# Side-chain replacements in a nanobody against acylphosphatase

The target is an acylphosphatase from unclassified Bacteroidales.

Target sequence: MKENLEIIVSGRVQGVGYRYFAQLKASDHQISGFVRNLPSGEVMVVAEGEQPDLETFLDHLKNGPTRAVVSKVTVSRSPFTGNWTGFSVKY

Starting nanobody, numbered sequentially along the chain: EVQLVESGGGTVQPGGSLRLSCEVSGTIFKIYAAGWDRQAPGKQRELVATIIQRFRARYADSVKGRFAISRDKDKNTVYLEMNNLKPEDTAVYYCDVILAPRNKRGPGESWGQGTQVTVSS

Here is the predicted structure of the unmutated complex.
């Protein structure tokens, strides 16, 4: 079953390669969507894929790249939309 | 062709208020996420407010509590209410959007010419 996740990642997560880390992990697990820095210092991720792949992807986001310190990951789940092709970094 | 037109800028005294509007046209697709950027002369462009479908809006610390972003899905329009304006808020303000079902936001289509906000006594 496919899902849509809207995700907010809090912590020291900007300026540490987080967005490109997310794009890499999304590619590894066939996740479509996008990632963007927020003005609050957080990172926003929109992700769609198979539920098992999404759970693995979320685990990666909770860890982050080496330079990140992830303090919180907030998730809102909804049905799959098919809105996104590939996984992009938005600026 | 997708077009963004910002409006509502002007000159106000410190402490004043303005409401910016951004109308998205040239598409049947709806705003999924939106933001307002600003650029003062000689400064880097900065994102000051964002809104996404299922989360509360996010703001830069410098504007939190004073600015409010919102959208009207029926009109494909984004708003920025700016209160208690300060001289530091003087900038050209640009709207940016992410459209669904496809991510159609490109560099040349993500903002128009912007709208000038000037805060001076």
């Amino acid at each position: 079953m496919k899902e849509n996740l809207e995700i907010i990642v809090s912590g020291r997560v900007q300026g540490v390669g987080y967005r490109y880390f997310a794009q890499l992990k999304a590619s590894d697990h066939q996740i479509s969507g996008f990632v963007r820095n927020l003005p609050s210092g957080e990172v926003m991720v929109v992700a769609e894929g198979e539920q098992p792949d999404l759970e693995t992807f979320l685990d990666h986001l909770k860890n982050g790249p080496t330079r990140a310190v992830v303090s919180k990951v907030t998730v809102s789940r909804s049905p799959f939309t098919g809105n996104w092709t590939g996984f992009s970094v938005k600026y | 062709e997708v077009q963004l037109v910002e409006s509502g800028g002007g000159t106000v005294q410190p402490g004043g208020s303005l409401r910016l509007s951004c109308e998205v046209s040239g598409t049947i697709f709806k705003i999924y996420a939106a933001g307002w950027d600003r650029q003062a002369p000689g400064k880097q462009r900065e994102l000051v407010a964002t809104i996404i479908q299922r989360f509360r809006a996010r703001y830069a610390d410098s504007v939190k509590g004073r600015f409010a972003i919102s959208r009207d899905k029926d009109k494909n329009t984004v708003y920025l209410e700016m209160n208690n304006l300060k001289p530091e808020d003087t900038a050209v303000y640009y709207c940016d959007v992410i459209l669904a079902p496809r991510n159609k936001r490109g560099p040349g289509e993500s903002w128009g010419q912007g709208t000038q906000v000037t805060v001076s006594s």

All structures and binding effects described here are computed predictions, and none has been measured.

## Y59->I + A100->T

In the binder, Y59 of CDR2 grazes the target's P39 and S40, while A100 of CDR3 rests against the target's N83. Does replacing both give a stronger binder, a weaker one, or no change?

A much weaker binder is predicted, so the starting design remains the parent, the best design so far. The variant has no reliable docked arrangement from which to read contacts. Y59 may support its own loop more than it grips the target, but either replacement could be responsible.

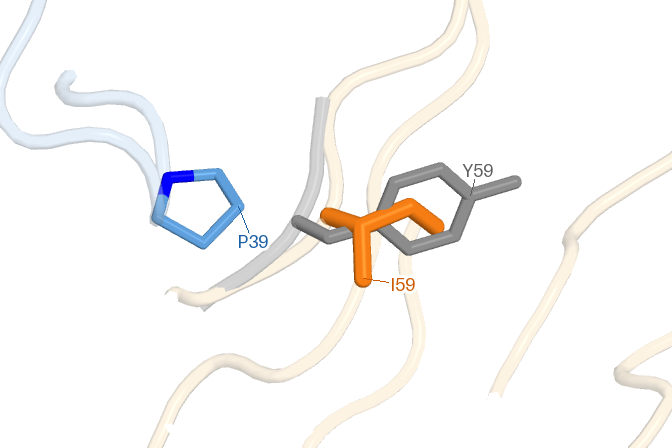
Y59->I near the target's P39, with the variant overlaid on the parent's pose; close-ups show the old side chain in gray, the new in orange and target residues in blue. Each close-up shows one of several predicted models, with close polar atoms joined by dashes; the text goes by what most predictions agree on, which may be fewer bonds.

## A33->L

A33, in CDR1, makes no lasting contact with the target. What happens to affinity when it becomes leucine?

Predicted affinity rises, and this variant becomes the parent. L33 reaches R36 and M44 on the target's strands, probably filling space that alanine leaves empty. Leucine suits both methionine and the nonpolar stem of arginine. Nearby, the binder's L47 shifts from R36 to N37, while its I52 loses contact with E6 and its R54 gives up a hydrogen bond to N4.

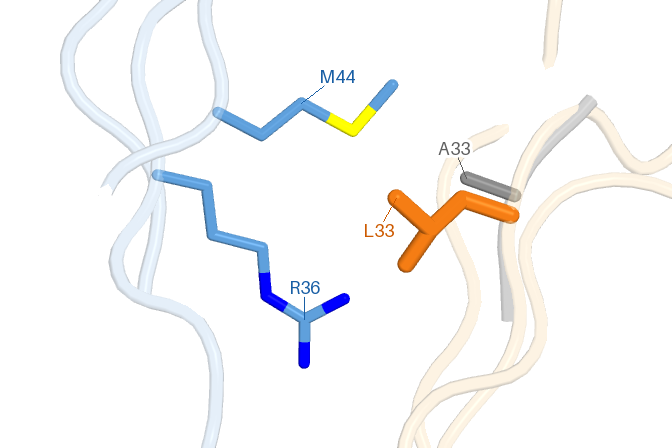
A33->L with the target's R36 and M44.

## L33->Y + R105->L

The binder's L33 now lies against the target's R36 and M44, while R105 in CDR3 has no regular partner. Is it true that this variant would outperform the parent?

No, it is predicted to underperform badly, and the parent stays. Y33 keeps both neighbors and hydrogen-bonds to R36, and the backbone of L105 bonds to the target's K90. However, the binder's L47 leaves N37 and its T50 leaves L38. The larger ring may pry this patch apart, though the effect of R105->L cannot be separated out. Extra hydrogen bonds do not guarantee a better interface.

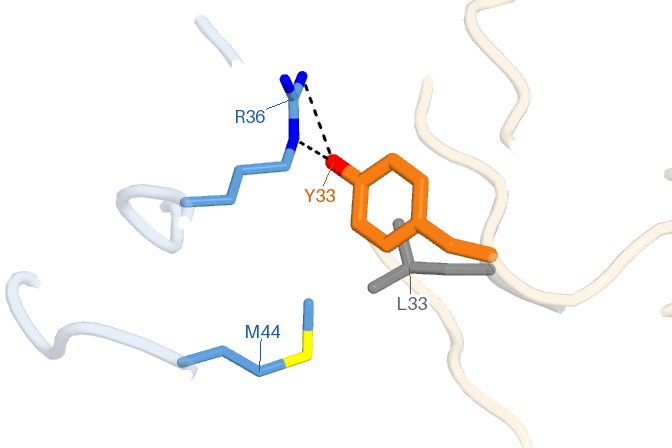
L33->Y with the target's R36 and M44.

## Y59->V + I98->F

The binder's Y59 only brushes P39 and S40, whereas I98 in CDR3 nestles against the target's F34, W84 and K90. Where does this pair belong: stronger, weaker or unchanged?

It comes out far weaker in the prediction, with no trustworthy pose, and is set aside. Phenylalanine may be too bulky for the space at 98. Yet this is also the second variant to lose both Y59 and a convincing pose, so the tyrosine is equally suspect.

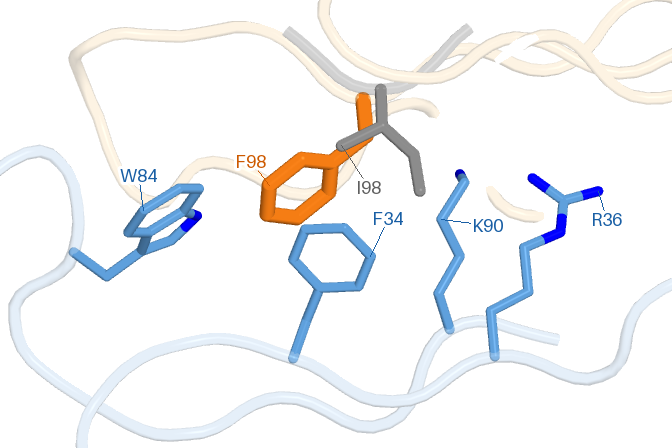
I98->F with the target's F34, R36, W84 and K90.

## P107->A

P107, in CDR3, has no persistent contact with the target. How does affinity respond to alanine here?

Computed affinity holds about steady, and the parent is kept. The backbone of A107 hydrogen-bonds to the target's K90. Such a bond may be worth little if it merely replaces bonds to water.

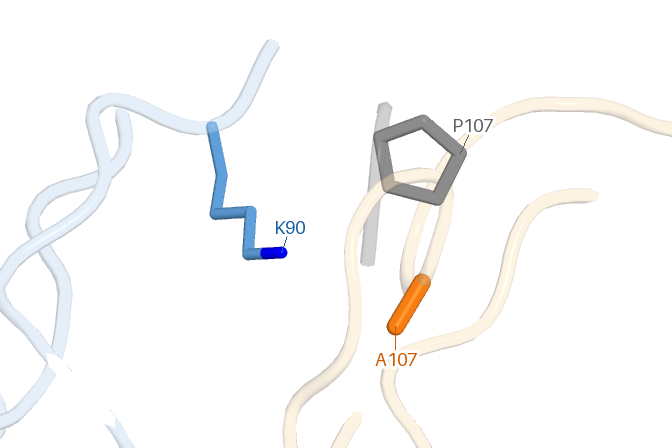
P107->A near the target's K90, with the parent overlaid on the variant's pose.

## Q53->S + A100->I

The binder's Q53, in CDR2, skims the target's E6, and A100 sits at the fringe of N83 and W84. Would this variant beat the parent?

Yes, it is predicted to, and both replacements are carried forward. S53 still only skims E6, but I100 settles against N83 and W84. A larger aliphatic side chain covering tryptophan is a plausible source of the gain, although neither replacement is tested alone.

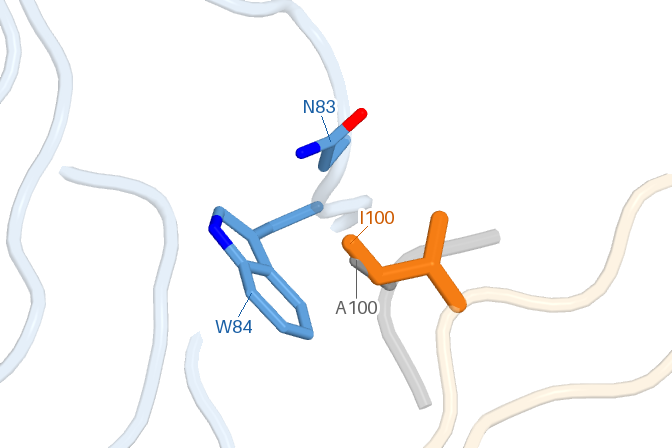
A100->I with the target's N83 and W84.

## R58->A + R105->N

R58, in the binder's CDR2, lies along the target's P39 and S40 and forms a salt bridge with E42. R105 has no stable target contact. Is the result a stronger binder, a weaker one, or much the same?

The prediction is a weaker binder, so the parent stands. A58 still touches P39 but loses S40 and the salt bridge, and N105 finds no partner. The visible losses are all at 58, which makes it the likelier cause.

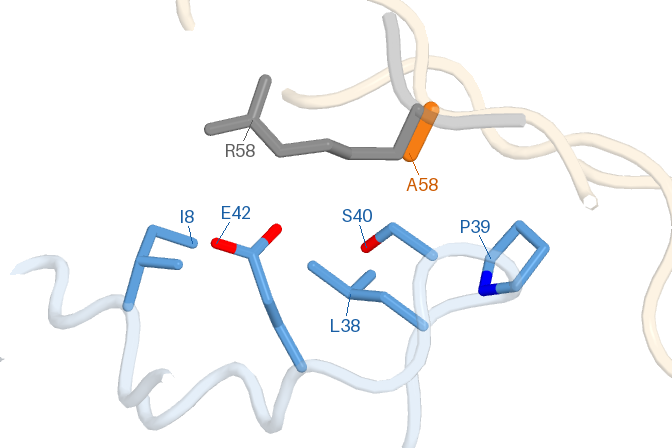
R58->A with the target's I8, L38, P39, S40 and E42.

## R58->A + E109->D

The same replacement of R58, the partner of P39, S40 and E42, now comes with a shortening of E109, a CDR3 residue that does not engage the target. Which way does affinity move?

Predicted affinity falls, and the parent is unchanged. A58 again keeps only P39, and D109 stays unengaged. The binder's R56 picks up a salt bridge to E42, apparently without making up the loss. Two different pairings now point to R58.

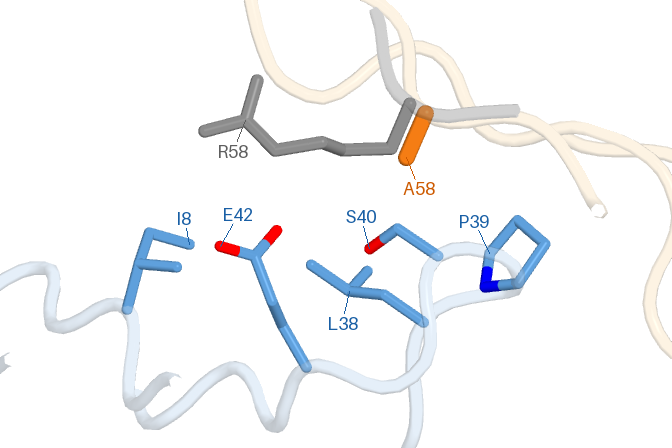
R58->A with the target's I8, L38, P39, S40 and E42.

## F55->N + G108->E

F55, in CDR2, lies against the target's E6, I7, I8, T74 and S76 in the starting design, but has no dependable contact in the current parent's model. G108, in CDR3, grazes the target's K90. Would replacing them improve on the parent?

No, the variant is expected to bind less well and is dropped. Neither new residue holds a contact. The binder's F29 gains N83 and its P107 gains F34 and W84, but Y32 loses its hydrogen bond to E6 and I98 leaves W84. Losing a flexible glycine might reshape CDR3, or F55 might matter more than this model shows; the contacts do not decide it.

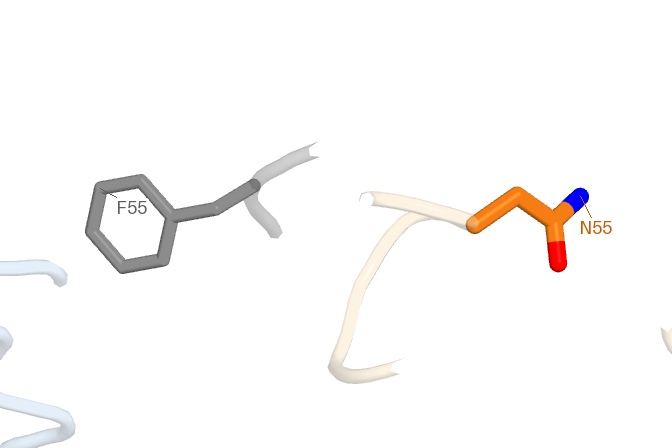
F55->N, with the parent overlaid on the variant's pose and no target residue close enough to draw.

## R102->L

R102, in CDR3, has no consistent partner on the target. Does leucine here make a stronger binder, a weaker one, or no difference?

Essentially no change is predicted, and the parent is retained. L102 does reach the target's W84. The binder's Y32, I98 and I100 already touch that residue, so further cover may add little.

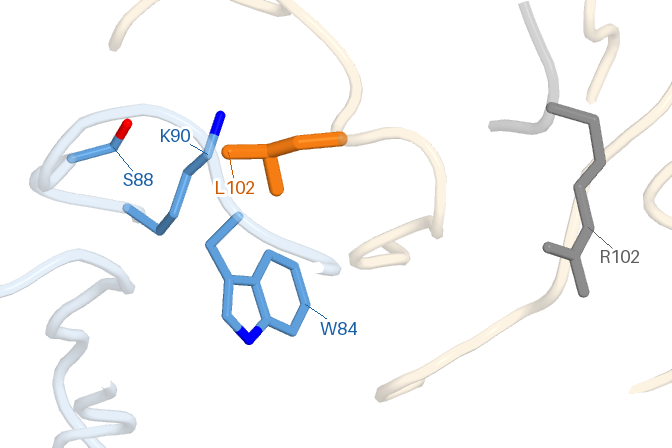
R102->L with the target's W84, S88 and K90, the parent overlaid on the variant's pose.

## I98->V + I100->F

The binder's I98 contacts F34, W84 and K90 on the target, and I100 contacts N83 and W84. What becomes of affinity when the first shrinks and the second turns aromatic?

Modelled affinity drops sharply, so the parent keeps both isoleucines. V98 holds F34 and W84 but loses K90, while F100 holds N83 but loses W84. A rigid ring may be unable to fit against the tryptophan as isoleucine does, though this pair alone cannot assign the blame.

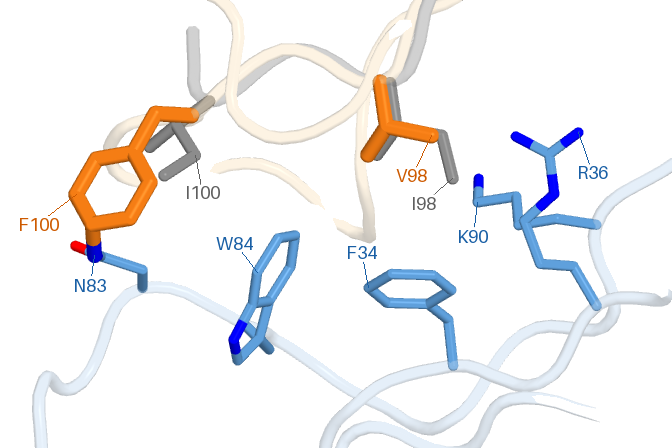
I98->V + I100->F with the target's F34, R36, N83, W84 and K90.

## R58->S

Here the binder's R58, which runs along P39 and S40 and pairs with E42, is replaced on its own. Would serine do better?

No, it is predicted to do worse, and R58 stays. S58 hydrogen-bonds to the target's S40, including its backbone, but the salt bridge and the P39 contact vanish. The binder's L33 also loses M44, and T50 loses L38. Together with the alanine variants, this suggests that the site rewards arginine's reach and positive charge.

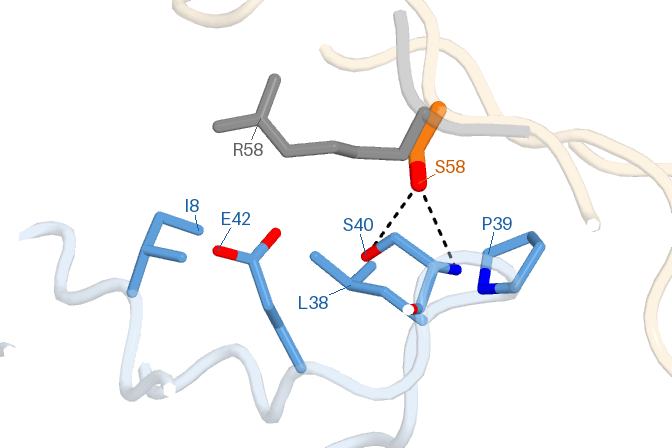
R58->S with the target's I8, L38, P39, S40 and E42.

## I98->Y + I100->H

The binder's two isoleucines share the target's W84, with I98 also meeting F34 and K90, and I100 meeting N83. Do polar rings at both positions strengthen binding, weaken it, or leave it alone?

They are predicted to weaken it greatly, and the parent stays. Y98 retains only K90, and H100 touches and hydrogen-bonds to N83, so neither covers W84. Elsewhere the binder's R54 gains hydrogen bonds to N4, E6 and S78, while L47 loses N37. The new polar contacts seem a poor trade for nonpolar cover of F34 and W84.

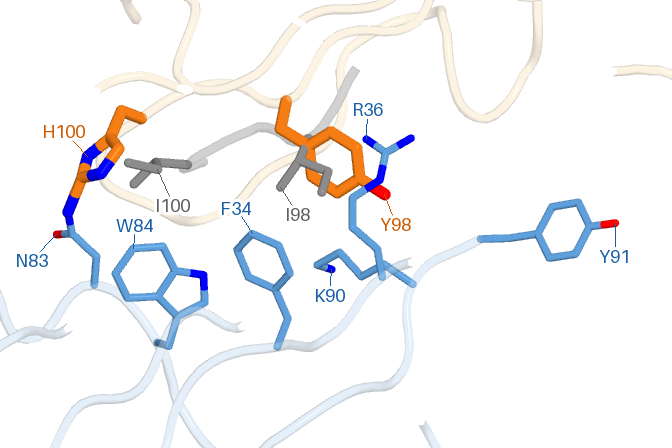
I98->Y + I100->H with the target's F34, R36, N83, W84, K90 and Y91.

## I52->L + P107->A

I52, in the binder's CDR2, touches the target's M44, and P107 has no regular contact. What does this pair do to affinity?

Predicted affinity rises, and the variant becomes the parent with both replacements. L52 spans L38 as well as M44, while A107 makes no lasting contact. The binder's R54 gains a hydrogen bond to N4, plus a backbone hydrogen bond and a salt bridge with E6.

Because P107->A alone was neutral in an earlier parent, I52->L is the likelier contributor. Leucine is the same size as isoleucine but branches farther from the backbone, which may fit this nonpolar patch better.

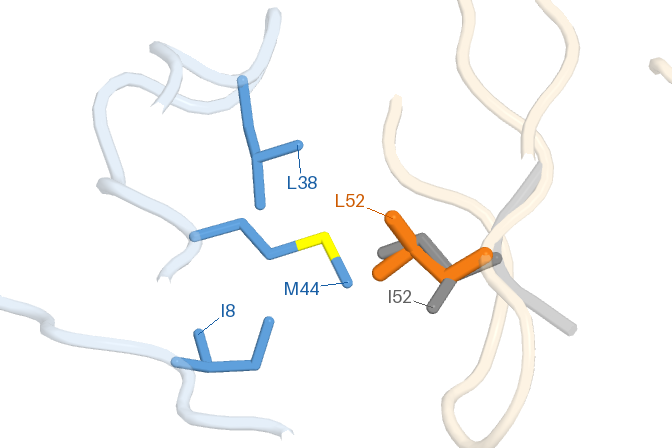
I52->L with the target's I8, L38 and M44.

## I98->V

The binder's I98, still against F34, W84 and K90, is now shortened with no accompanying replacement. Would this variant surpass the parent?

No, the two are predicted to roughly tie, and I98 is kept. V98 maintains the same neighbors, so a slightly smaller aliphatic side chain seems sufficient. This shifts suspicion for the poor showing of I98->V + I100->F toward the phenylalanine, although the parent has changed since then.

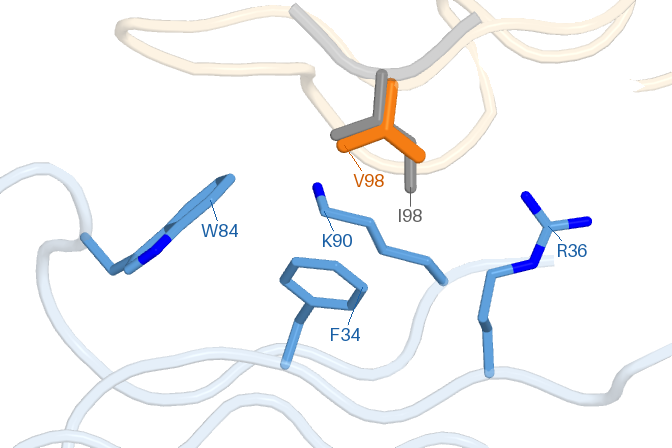
I98->V with the target's F34, R36, W84 and K90.

## R54->E

R54, in the binder's CDR2, hydrogen-bonds to the target's N4 and S78 and lies against E6 and S76. It also holds E6 through a salt bridge and a backbone hydrogen bond. With its charge reversed, is the binder stronger, weaker or unchanged?

It is predicted to be far weaker, and the parent stands. E54 has no stable contact, probably because it is shorter and is repelled by E6. The binder's R56 takes up a salt bridge to E6, L33 gains R36 and A107 gains W84. However, L33 loses F34, and both T50 and L52 lose L38, so the disturbance reaches the nonpolar patch too.

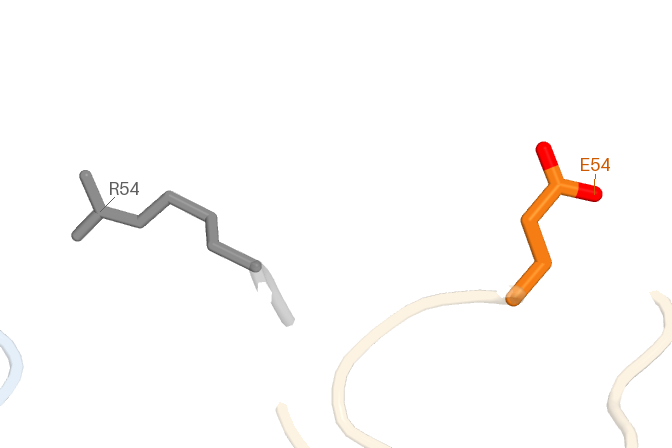
R54->E, with the parent overlaid on the variant's pose and no target residue close enough to draw.

## What this target wants from a binder

The best design carries A33->L + I52->L + Q53->S + A100->I + P107->A. It is predicted to bind far better than the start, with a confidently modelled interface.

Final sequence: EVQLVESGGGTVQPGGSLRLSCEVSGTIFKIYLAGWDRQAPGKQRELVATILSRFRARYADSVKGRFAISRDKDKNTVYLEMNNLKPEDTAVYYCDVILIPRNKRGAGESWGQGTQVTVSS

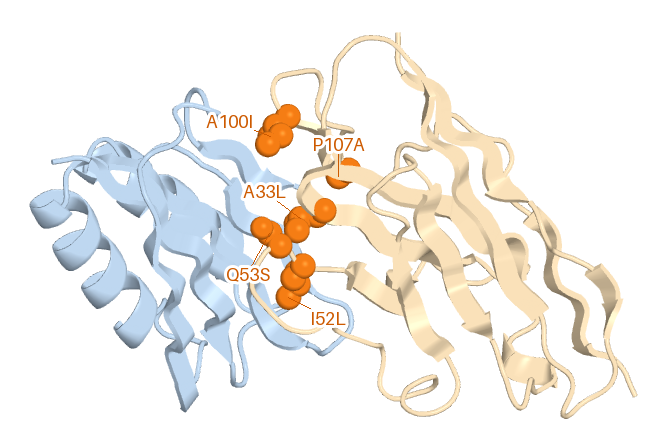
The final complex, with the target in pale blue, the binder in pale orange and side chains that differ from the start as orange spheres.

The predictions favor medium-sized aliphatic side chains over the target's nonpolar surface. In the binder, L33 covers F34 and M44, L52 covers L38 and M44, and I100 covers N83 and W84. Position 98 takes isoleucine or valine against F34, W84 and K90.

They also favor arginines facing the target's glutamates, with R54 at E6 and R58 at E42. The binder's Y32 and S53 add hydrogen bonds to E6, and Y32 also lies against F34, V46 and W84. F55 rests on E6, I8, T74 and S76, while L47 and T50 flank L38 and P39. These supporting residues are not tested individually.

The predictions disfavor reversing the charge at 54 or shortening 58. They also argue for caution with rings at 33, 98 and 100 and with the loss of Y59, though that evidence comes from paired replacements. Extra contacts from 102 or 107 bring no clear predicted gain, and new hydrogen bonds appear not to repay lost nonpolar contact.